Side-chain swaps in a nanobody against the KH-like domain of Der

A leucine on one of the target's helices lies at the center of this site, with side chains from the starting nanobody's CDR1 and CDR3 loops gathered around it. The target is the KH-like domain of the GTPase Der from Desulfitobacterium hafniense.

Target sequence: TRVATATLNTLVREWVHLNPPPTDKGRRLKVLYATQVGVKPPTFVFFVNDHELMHFSYRRYLENQLRSSFGFEGSPIRMIVRQKD

Starting nanobody: QVQLVESGGGLVQAGGSLRLSCAASGRTSSIIRMGWFRRAPGKEREFVATIKWSSGSTFYTDSVKGRFTISRDHAKNTVSLQMNSLRPEDTAVYYCAAAVILYSGSGSTTESYWGQGTRVTVSA

Here is the predicted structure of the unmutated complex.
């Protein structure tokens, strides 16, 4: 199943506002843009300010939101985190 | 596993006030943050305000700062939004949301839950 990019980005902004990432040494992860790049399995790229700020627990939160919002519970998904320059 | 029910929406004149309420039920013991979002006609849903459940720390979108106040009541598992100095651009369906920690096995995850929404109309 393919998720529209506009829909994904609206939801990601909501997920981040509802559960903001923790601060790490005075810096906070910013999710700039997300898009789906694959479907078998569903594969999502999250562009961020600093990929080192994407800690395991927050990555899991975003994965859980993808699963619950788009019906992927119990299915493999892939999340790729890229730093945007 | 968490149900959210909003109330308090309605029609109000510009400059007026309205108080929204959202009651959480079900598996509410692990709520970590609640908040309000809104969707104006023809627009995407946007963030309005959140409150961290344990500390009471709040965060607001810029357009509502100084006019809206979010508060929580631990005993009733309720979050409220006091909306003062309302403007026509505040017209929207307002949605309650909650972030909840779910514990399983050796770890935990956070899930979000959403209400059905309550309509607020601000007339000129």
């Amino acid at each position: 199943t393919r998720v529209a990019t506009a829909t994904l980005n609206t939801l990601v902004r909501e997920w981040v506002h509802l559960n903001p990432p923790p601060t790490d040494k005075g810096r906070r992860l910013k999710v700039l843009y997300a898009t789906q790049v694959g479907v078998k399995p569903p594969t999502f790229v999250f562009f961020v300010n600093d990929h080192e700020l994407m800690h395991f627990s927050y990555r899991r939160y975003l994965e859980n939101q993808l699963r619950s919002s788009f019906g992927f519970e119990g299915s493999p998904i892939r999340m790729i985190v890229r730093q945007k320059d | 596993q968490v149900q959210l029910v909003e109330s308090g929406g309605g029609l109000v004149q510009a400059g007026g006030s309205l108080r929204l309420s959202c009651a959480a039920s079900g598996r509410t013991s692990s709520i970590i943050r609640m908040g309000w979002f809104r969707r104006a006609p023809g627009k995407e849903r946007e963030f309005v305000a959140t409150i961290k459940w344990s500390s009471g720390s709040t965060f607001y979108t810029d357009s509502v700062k100084g006019r809206f106040t979010i508060s929580r009541d631990h005993a009733k598992n309720t979050v409220s939004l006091q909306m003062n100095s309302l403007r026509p651009e505040d017209t929207a369906v307002y949605y309650c949301a909650a972030a909840v920690i779910l514990y399983s096995g050796s770890g935990s995850t956070t899930e979000s839950y959403w209400g059905q929404g309550t309509r607020v109309t601000v007339s000129a």

All structures and outcomes here come from computed predictions, not measurements. Residues are numbered sequentially along each chain, not by an antibody scheme. Each step makes one swap in the running best and is compared with it.

Step 1. Thr109→Pro changes a CDR3 residue that rests against the target's Arg60. This swap is predicted to disfavor binding, and the starting design remains the running best. The variant cannot be placed reliably on the target. Proline restricts the backbone, which may keep the loop from taking the shape it needs.

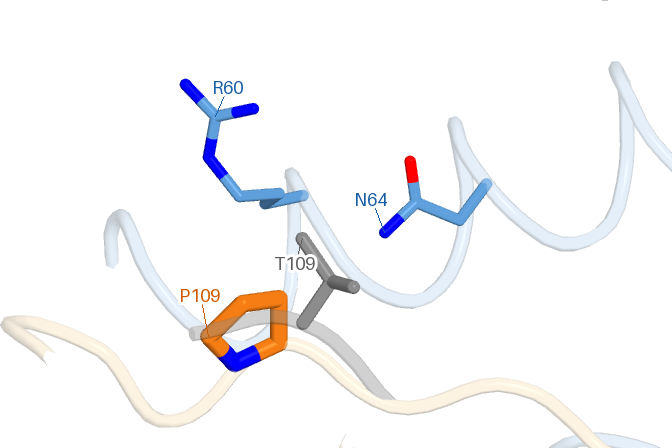
Thr109→Pro near the target's Arg60 and Asn64, with the old side chain gray, the new one orange and target residues blue. In every panel, a dashed line is a polar contact in that particular model; the text follows the consensus of the predictions, so the two can differ.

Step 2. Arg33→Leu replaces a CDR1 arginine that touches the target's Leu18 and Pro20 and hydrogen-bonds to the Leu18 backbone. In the model, this seems to hurt binding, so arginine stays. No dependable pose emerges. Leucine cannot make that side-chain hydrogen bond, but its branched shape may equally be the problem.

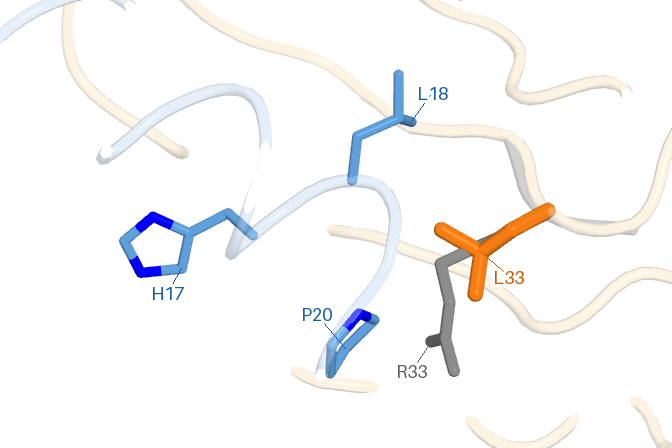
Arg33→Leu beside the target's His17, Leu18 and Pro20.

Step 3. Ser112→Ile replaces a CDR3 serine that hydrogen-bonds to the target's Gln65. With isoleucine introduced, binding is expected to improve greatly, and the variant becomes the running best. Ile112 packs against the target's Trp15 and Leu18, and the binder's Phe37 and Trp114 now reach Leu18 too, while its Glu44 and Arg45 lose some packing. Covering this hydrophobic patch is probably worth more than a hydrogen bond that water could also supply.

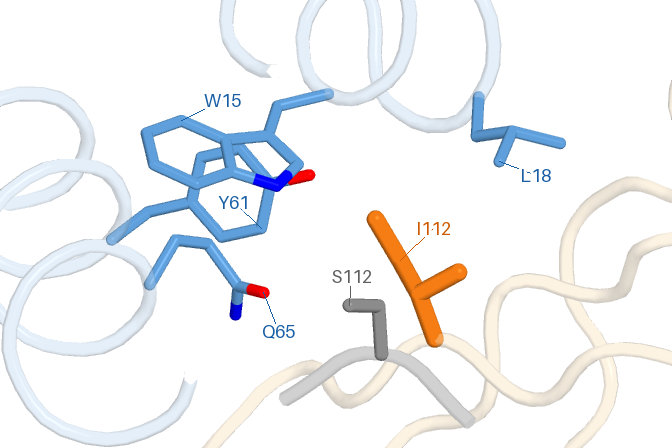
Ser112→Ile among the target's Trp15, Leu18, Tyr61 and Gln65.

Step 4. Arg33→Lys keeps the positive charge at the CDR1 position that lies against the target's Leu18 and Pro20. Think of it as a large predicted downgrade, which is not carried forward. The model finds no convincing arrangement for the complex, suggesting that positive charge alone does not satisfy this position.

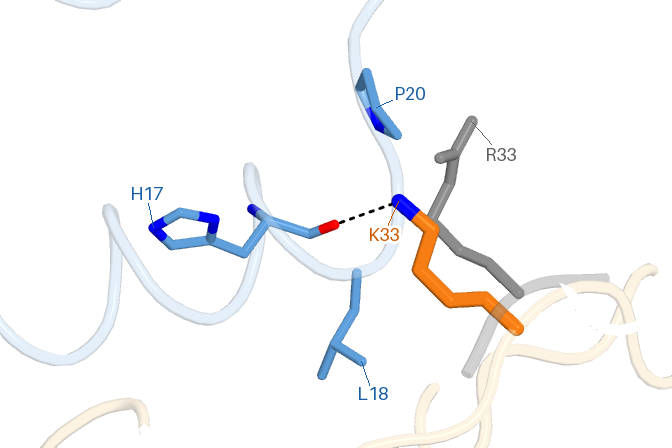
Arg33→Lys with the target's His17, Leu18 and Pro20.

Step 5. Ala99→Pro alters a CDR3 alanine in contact with the target's Leu18. Predicted affinity after the swap is sharply reduced, and alanine is retained. There is no trustworthy pose to inspect, but proline removes a backbone hydrogen-bond donor and could distort the base of the loop.

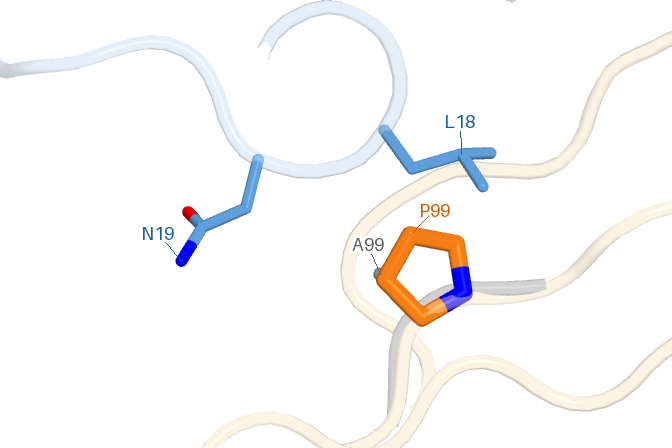
Ala99→Pro near the target's Leu18 and Asn19.

Step 6. Thr50→Asn changes a CDR2 threonine that only grazes the target's His17. It makes computed binding much weaker and is set aside. Asn50 gains a hydrogen bond to the backbone of that histidine, but the binder's Trp114 loses contact with the target's Leu18. The new polar bond may come at the expense of more valuable hydrophobic packing.

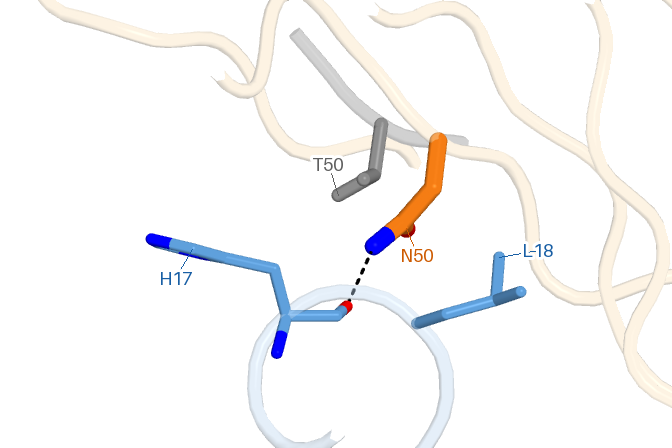
Thr50→Asn beside the target's His17 and Leu18.

Step 7. Ile112→Leu puts an isomer in place of the CDR3 residue covering the target's Trp15 and Leu18. The swap strongly disfavors binding in the model, so isoleucine stays. Leucine touches both residues as well as the target's Gln65, so the contacts do not explain the drop. Isoleucine branches closer to the backbone, which may give a better fit or a steadier loop.

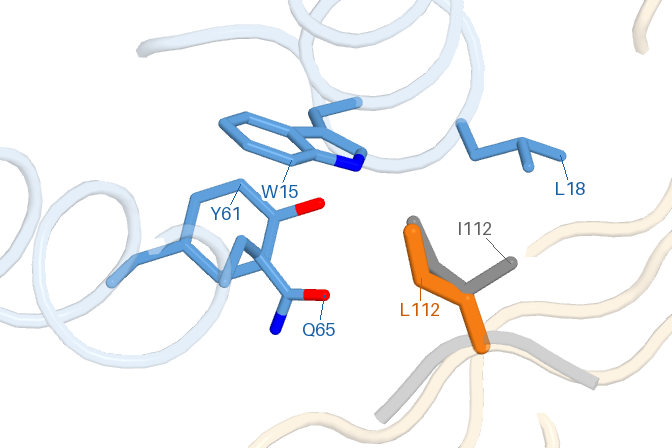
Ile112→Leu among the target's Trp15, Leu18, Tyr61 and Gln65.

Step 8. Thr110→Phe enlarges a CDR3 residue that meets the target's Asn19 and Tyr61 and hydrogen-bonds through its backbone to Gln65. This appears to hurt predicted binding, and the running best is unchanged. Phenylalanine keeps the same contacts, leaving the cause unclear. Perhaps a compact side chain suits this stretch of loop better than a ring.

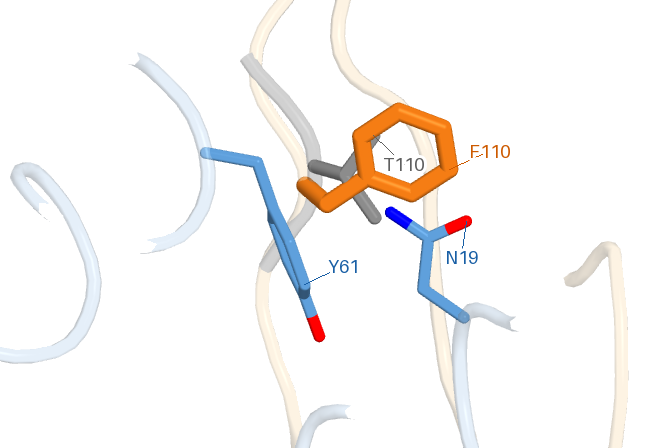
Thr110→Phe next to the target's Asn19 and Tyr61.

Step 9. Gly35→Ala adds a methyl group in CDR1, where glycine just brushes the target's Leu18. If alanine goes in, binding is expected to weaken greatly, so glycine is kept. The variant has no reliable pose. Even a methyl may be too much where the target approaches the binder's backbone.

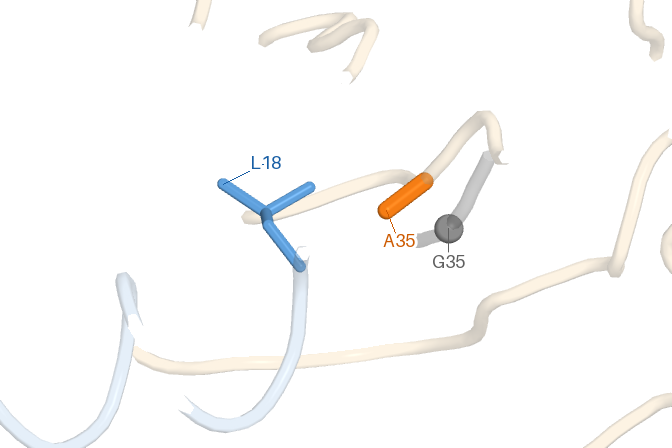
Gly35→Ala near the target's Leu18.

Step 10. Ile32→Tyr places an aromatic ring at a CDR1 position in marginal contact with the target's Asn19. Read this as a major downgrade in modelled binding, with isoleucine retained. The new contacts are uncertain because the complex is not predicted with confidence. The ring might crowd neighboring residues and reshape the loop.

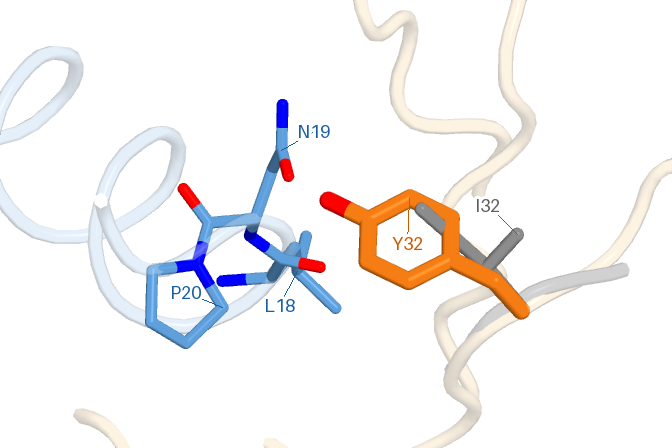
Ile32→Tyr with the target's Leu18, Asn19 and Pro20.

Step 11. Glu111→Arg reverses the charge of a CDR3 residue that skims the target's Gln65. Computed affinity afterward is improved, and this variant becomes the running best. Arg111 makes no consistent contact with the target in this model, so direct contacts do not account for the gain. A change in overall electrostatics or loop conformation is possible.

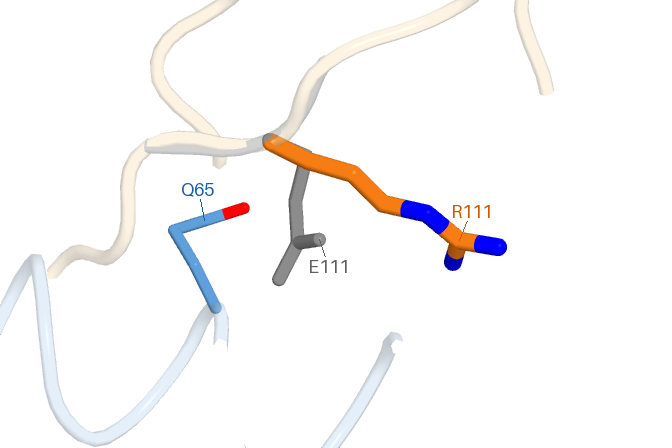
Glu111→Arg near the target's Gln65.

Step 12. Thr110→Tyr replaces the CDR3 threonine, which now rests on the target's Tyr61 and keeps its backbone hydrogen bond to Gln65. The swap makes predicted binding far weaker and is dropped. Tyrosine preserves those contacts and adds the target's Asn19. Elsewhere, the binder's Glu44 regains packing with the target's Thr10, while the binder's Phe37 loses the target's His17. Taken with phenylalanine, this suggests that a bulky ring here disturbs the fit.

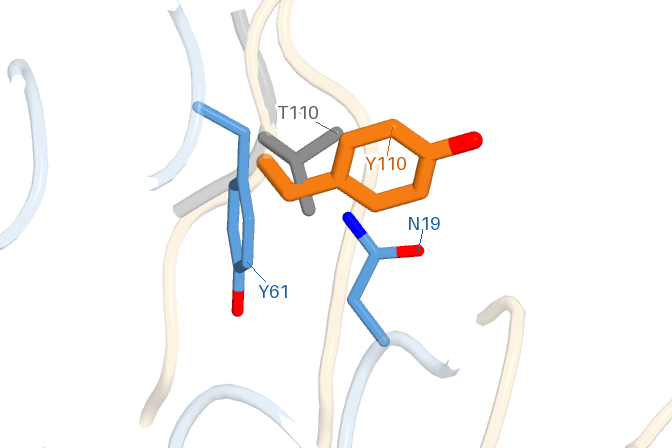
Thr110→Tyr beside the target's Asn19 and Tyr61.

Step 13. Ile32→Thr puts a smaller, more polar residue at the CDR1 position that scarcely reaches the target's Asn19. Its predicted influence on binding is roughly neutral, and the running best keeps isoleucine. Threonine has no persistent target contact. Given the tyrosine result, size or branching probably matters more here than hydrophobicity.

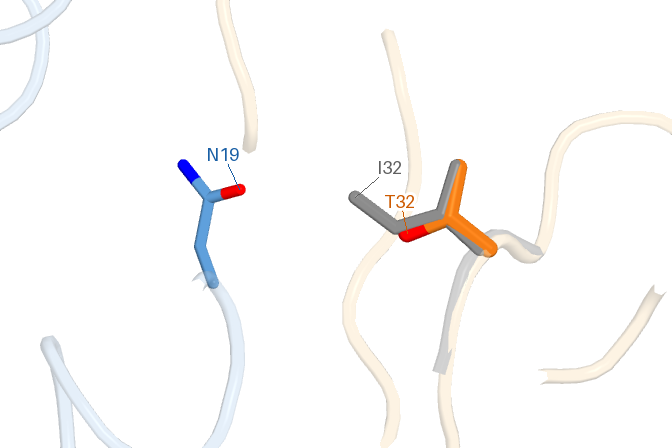
Ile32→Thr near the target's Asn19.

Step 14. Gly35→Gln introduces a long polar side chain where the CDR1 glycine lightly touches the target's Leu18. By the prediction, this hurts binding badly, and glycine again stays. As with alanine, no clear binding pose is found. Two chemically different replacements faring alike point to a lack of room.

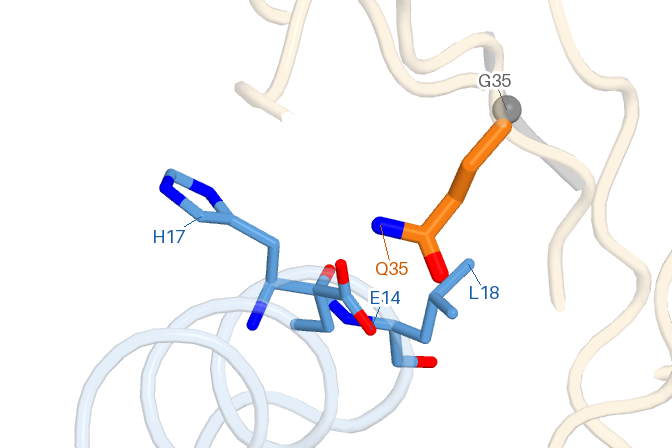
Gly35→Gln with the target's Glu14, His17 and Leu18.

Step 15. Arg33→Ala trims away most of the CDR1 side chain lying on the target's Leu18 and Pro20. Once alanine is introduced, binding is predicted to improve, giving a new running best. Ala33 touches the target's Asn19, and the binder's Thr50 now packs against Leu18 and Pro20 and hydrogen-bonds to the Leu18 backbone. The binder's Ala99 and Trp114 lose contact with that leucine, and its Glu44 loses a hydrogen bond to the target's Thr10. Unlike leucine or lysine, alanine may be small enough to let CDR2 settle closer.

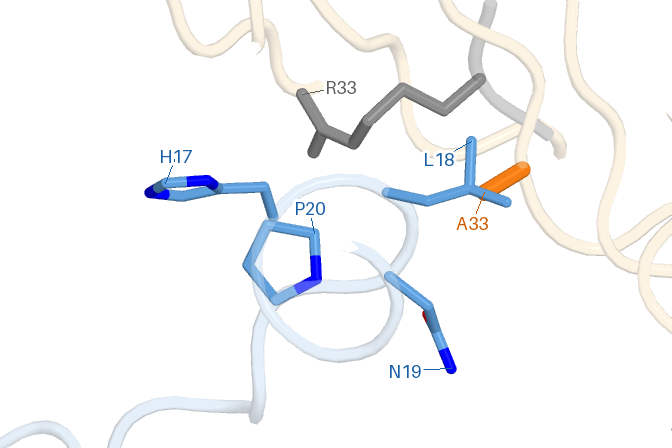
Arg33→Ala among the target's His17, Leu18, Asn19 and Pro20.

Step 16. Ser108→Gly removes the side chain of a CDR3 residue whose backbone hydrogen-bonds to the target's Arg60. Consider it about neutral for predicted binding, so serine remains. Gly108 only grazes the target's Asn64, and the binder's Thr109 trades its hydrogen bond with Asn64 for packing. Meanwhile, the binder's Lys52 gains packing with the target's Asn19 and Pro20. These gains and losses plausibly cancel.

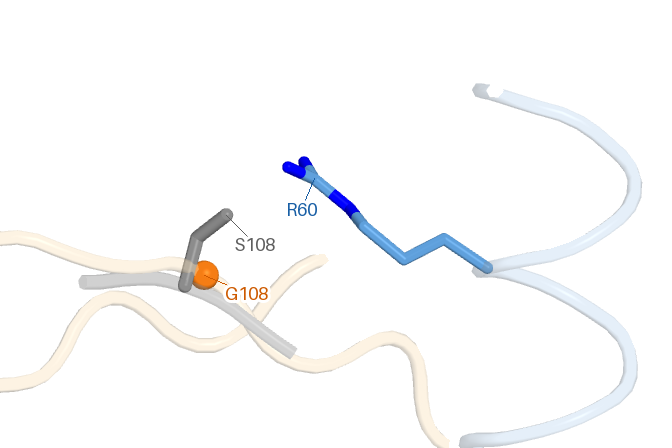
Ser108→Gly near the target's Arg60.

Step 17. Arg111→Thr shortens a CDR3 residue that by now leans on the target's Ser68. Modelled affinity after this swap is greatly reduced, and arginine is kept. Thr111 makes only glancing contact with the target's Gln65, and the binder's Thr109 loses its hydrogen bond to the target's Asn64. Arginine's reach or charge may position the loop in a way that neither threonine nor glutamate can.

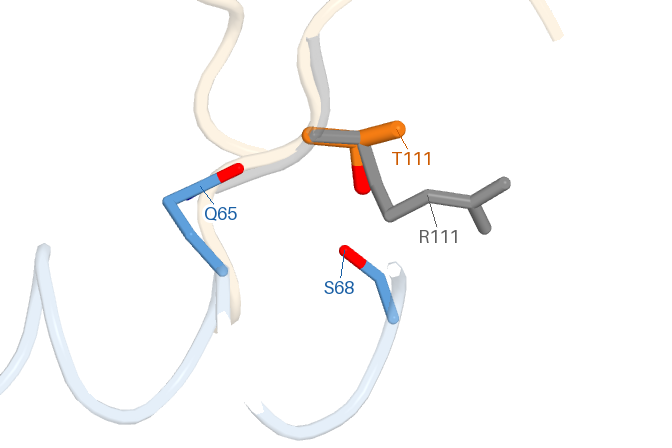
Arg111→Thr beside the target's Gln65 and Ser68.

The best design overall is the one from step 15, carrying Ser112→Ile, Glu111→Arg and Arg33→Ala. It is predicted to bind far better than the start, and its interface is modelled with confidence.

Final sequence: QVQLVESGGGLVQAGGSLRLSCAASGRTSSIIAMGWFRRAPGKEREFVATIKWSSGSTFYTDSVKGRFTISRDHAKNTVSLQMNSLRPEDTAVYYCAAAVILYSGSGSTTRIYWGQGTRVTVSA

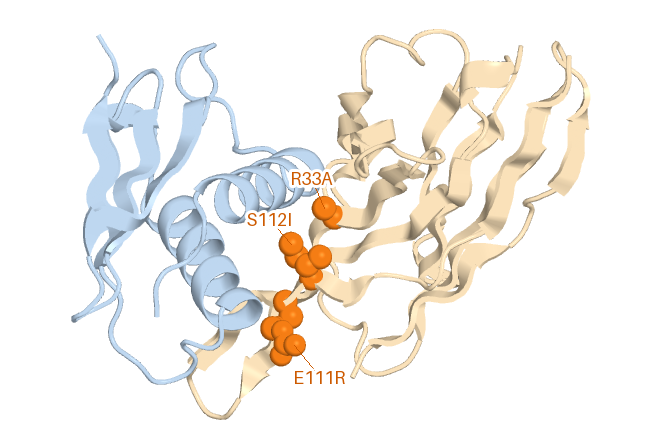
The whole final complex, with the target pale blue, the binder pale orange and the side chains that differ from the start as orange spheres.

The predictions favor a binder that surrounds the target's Leu18 with closely fitted, mostly nonpolar side chains. The binder's Phe37, Thr50, Ala97 and Ile112 do this, with Ile112 also covering the target's Trp15. Shape matters at position 112, where isoleucine is strongly preferred to both serine and leucine. Nearby, the framework's Phe47 meets the target's His17, while its Trp114 and Arg45 engage the target's Glu14 through packing and a salt bridge. In CDR2, Lys52 and Phe59 contact the target's Pro20. These supporting positions are not varied, so their preferences remain untested.

CDR3 residues 108 to 110 supply hydrogen bonds to the target's Arg60, Asn64 and Gln65. Along this stretch, the predictions favor compact threonine at 110 and long, positively charged arginine at 111, while 108 tolerates glycine. In CDR1 they favor little bulk: alanine at 33, glycine at 35, and isoleucine or threonine at 32. The swaps they advise against are proline at 99 or 109, aromatic rings at 32 or 110, leucine or lysine at 33, asparagine at 50, and added side-chain volume at 35.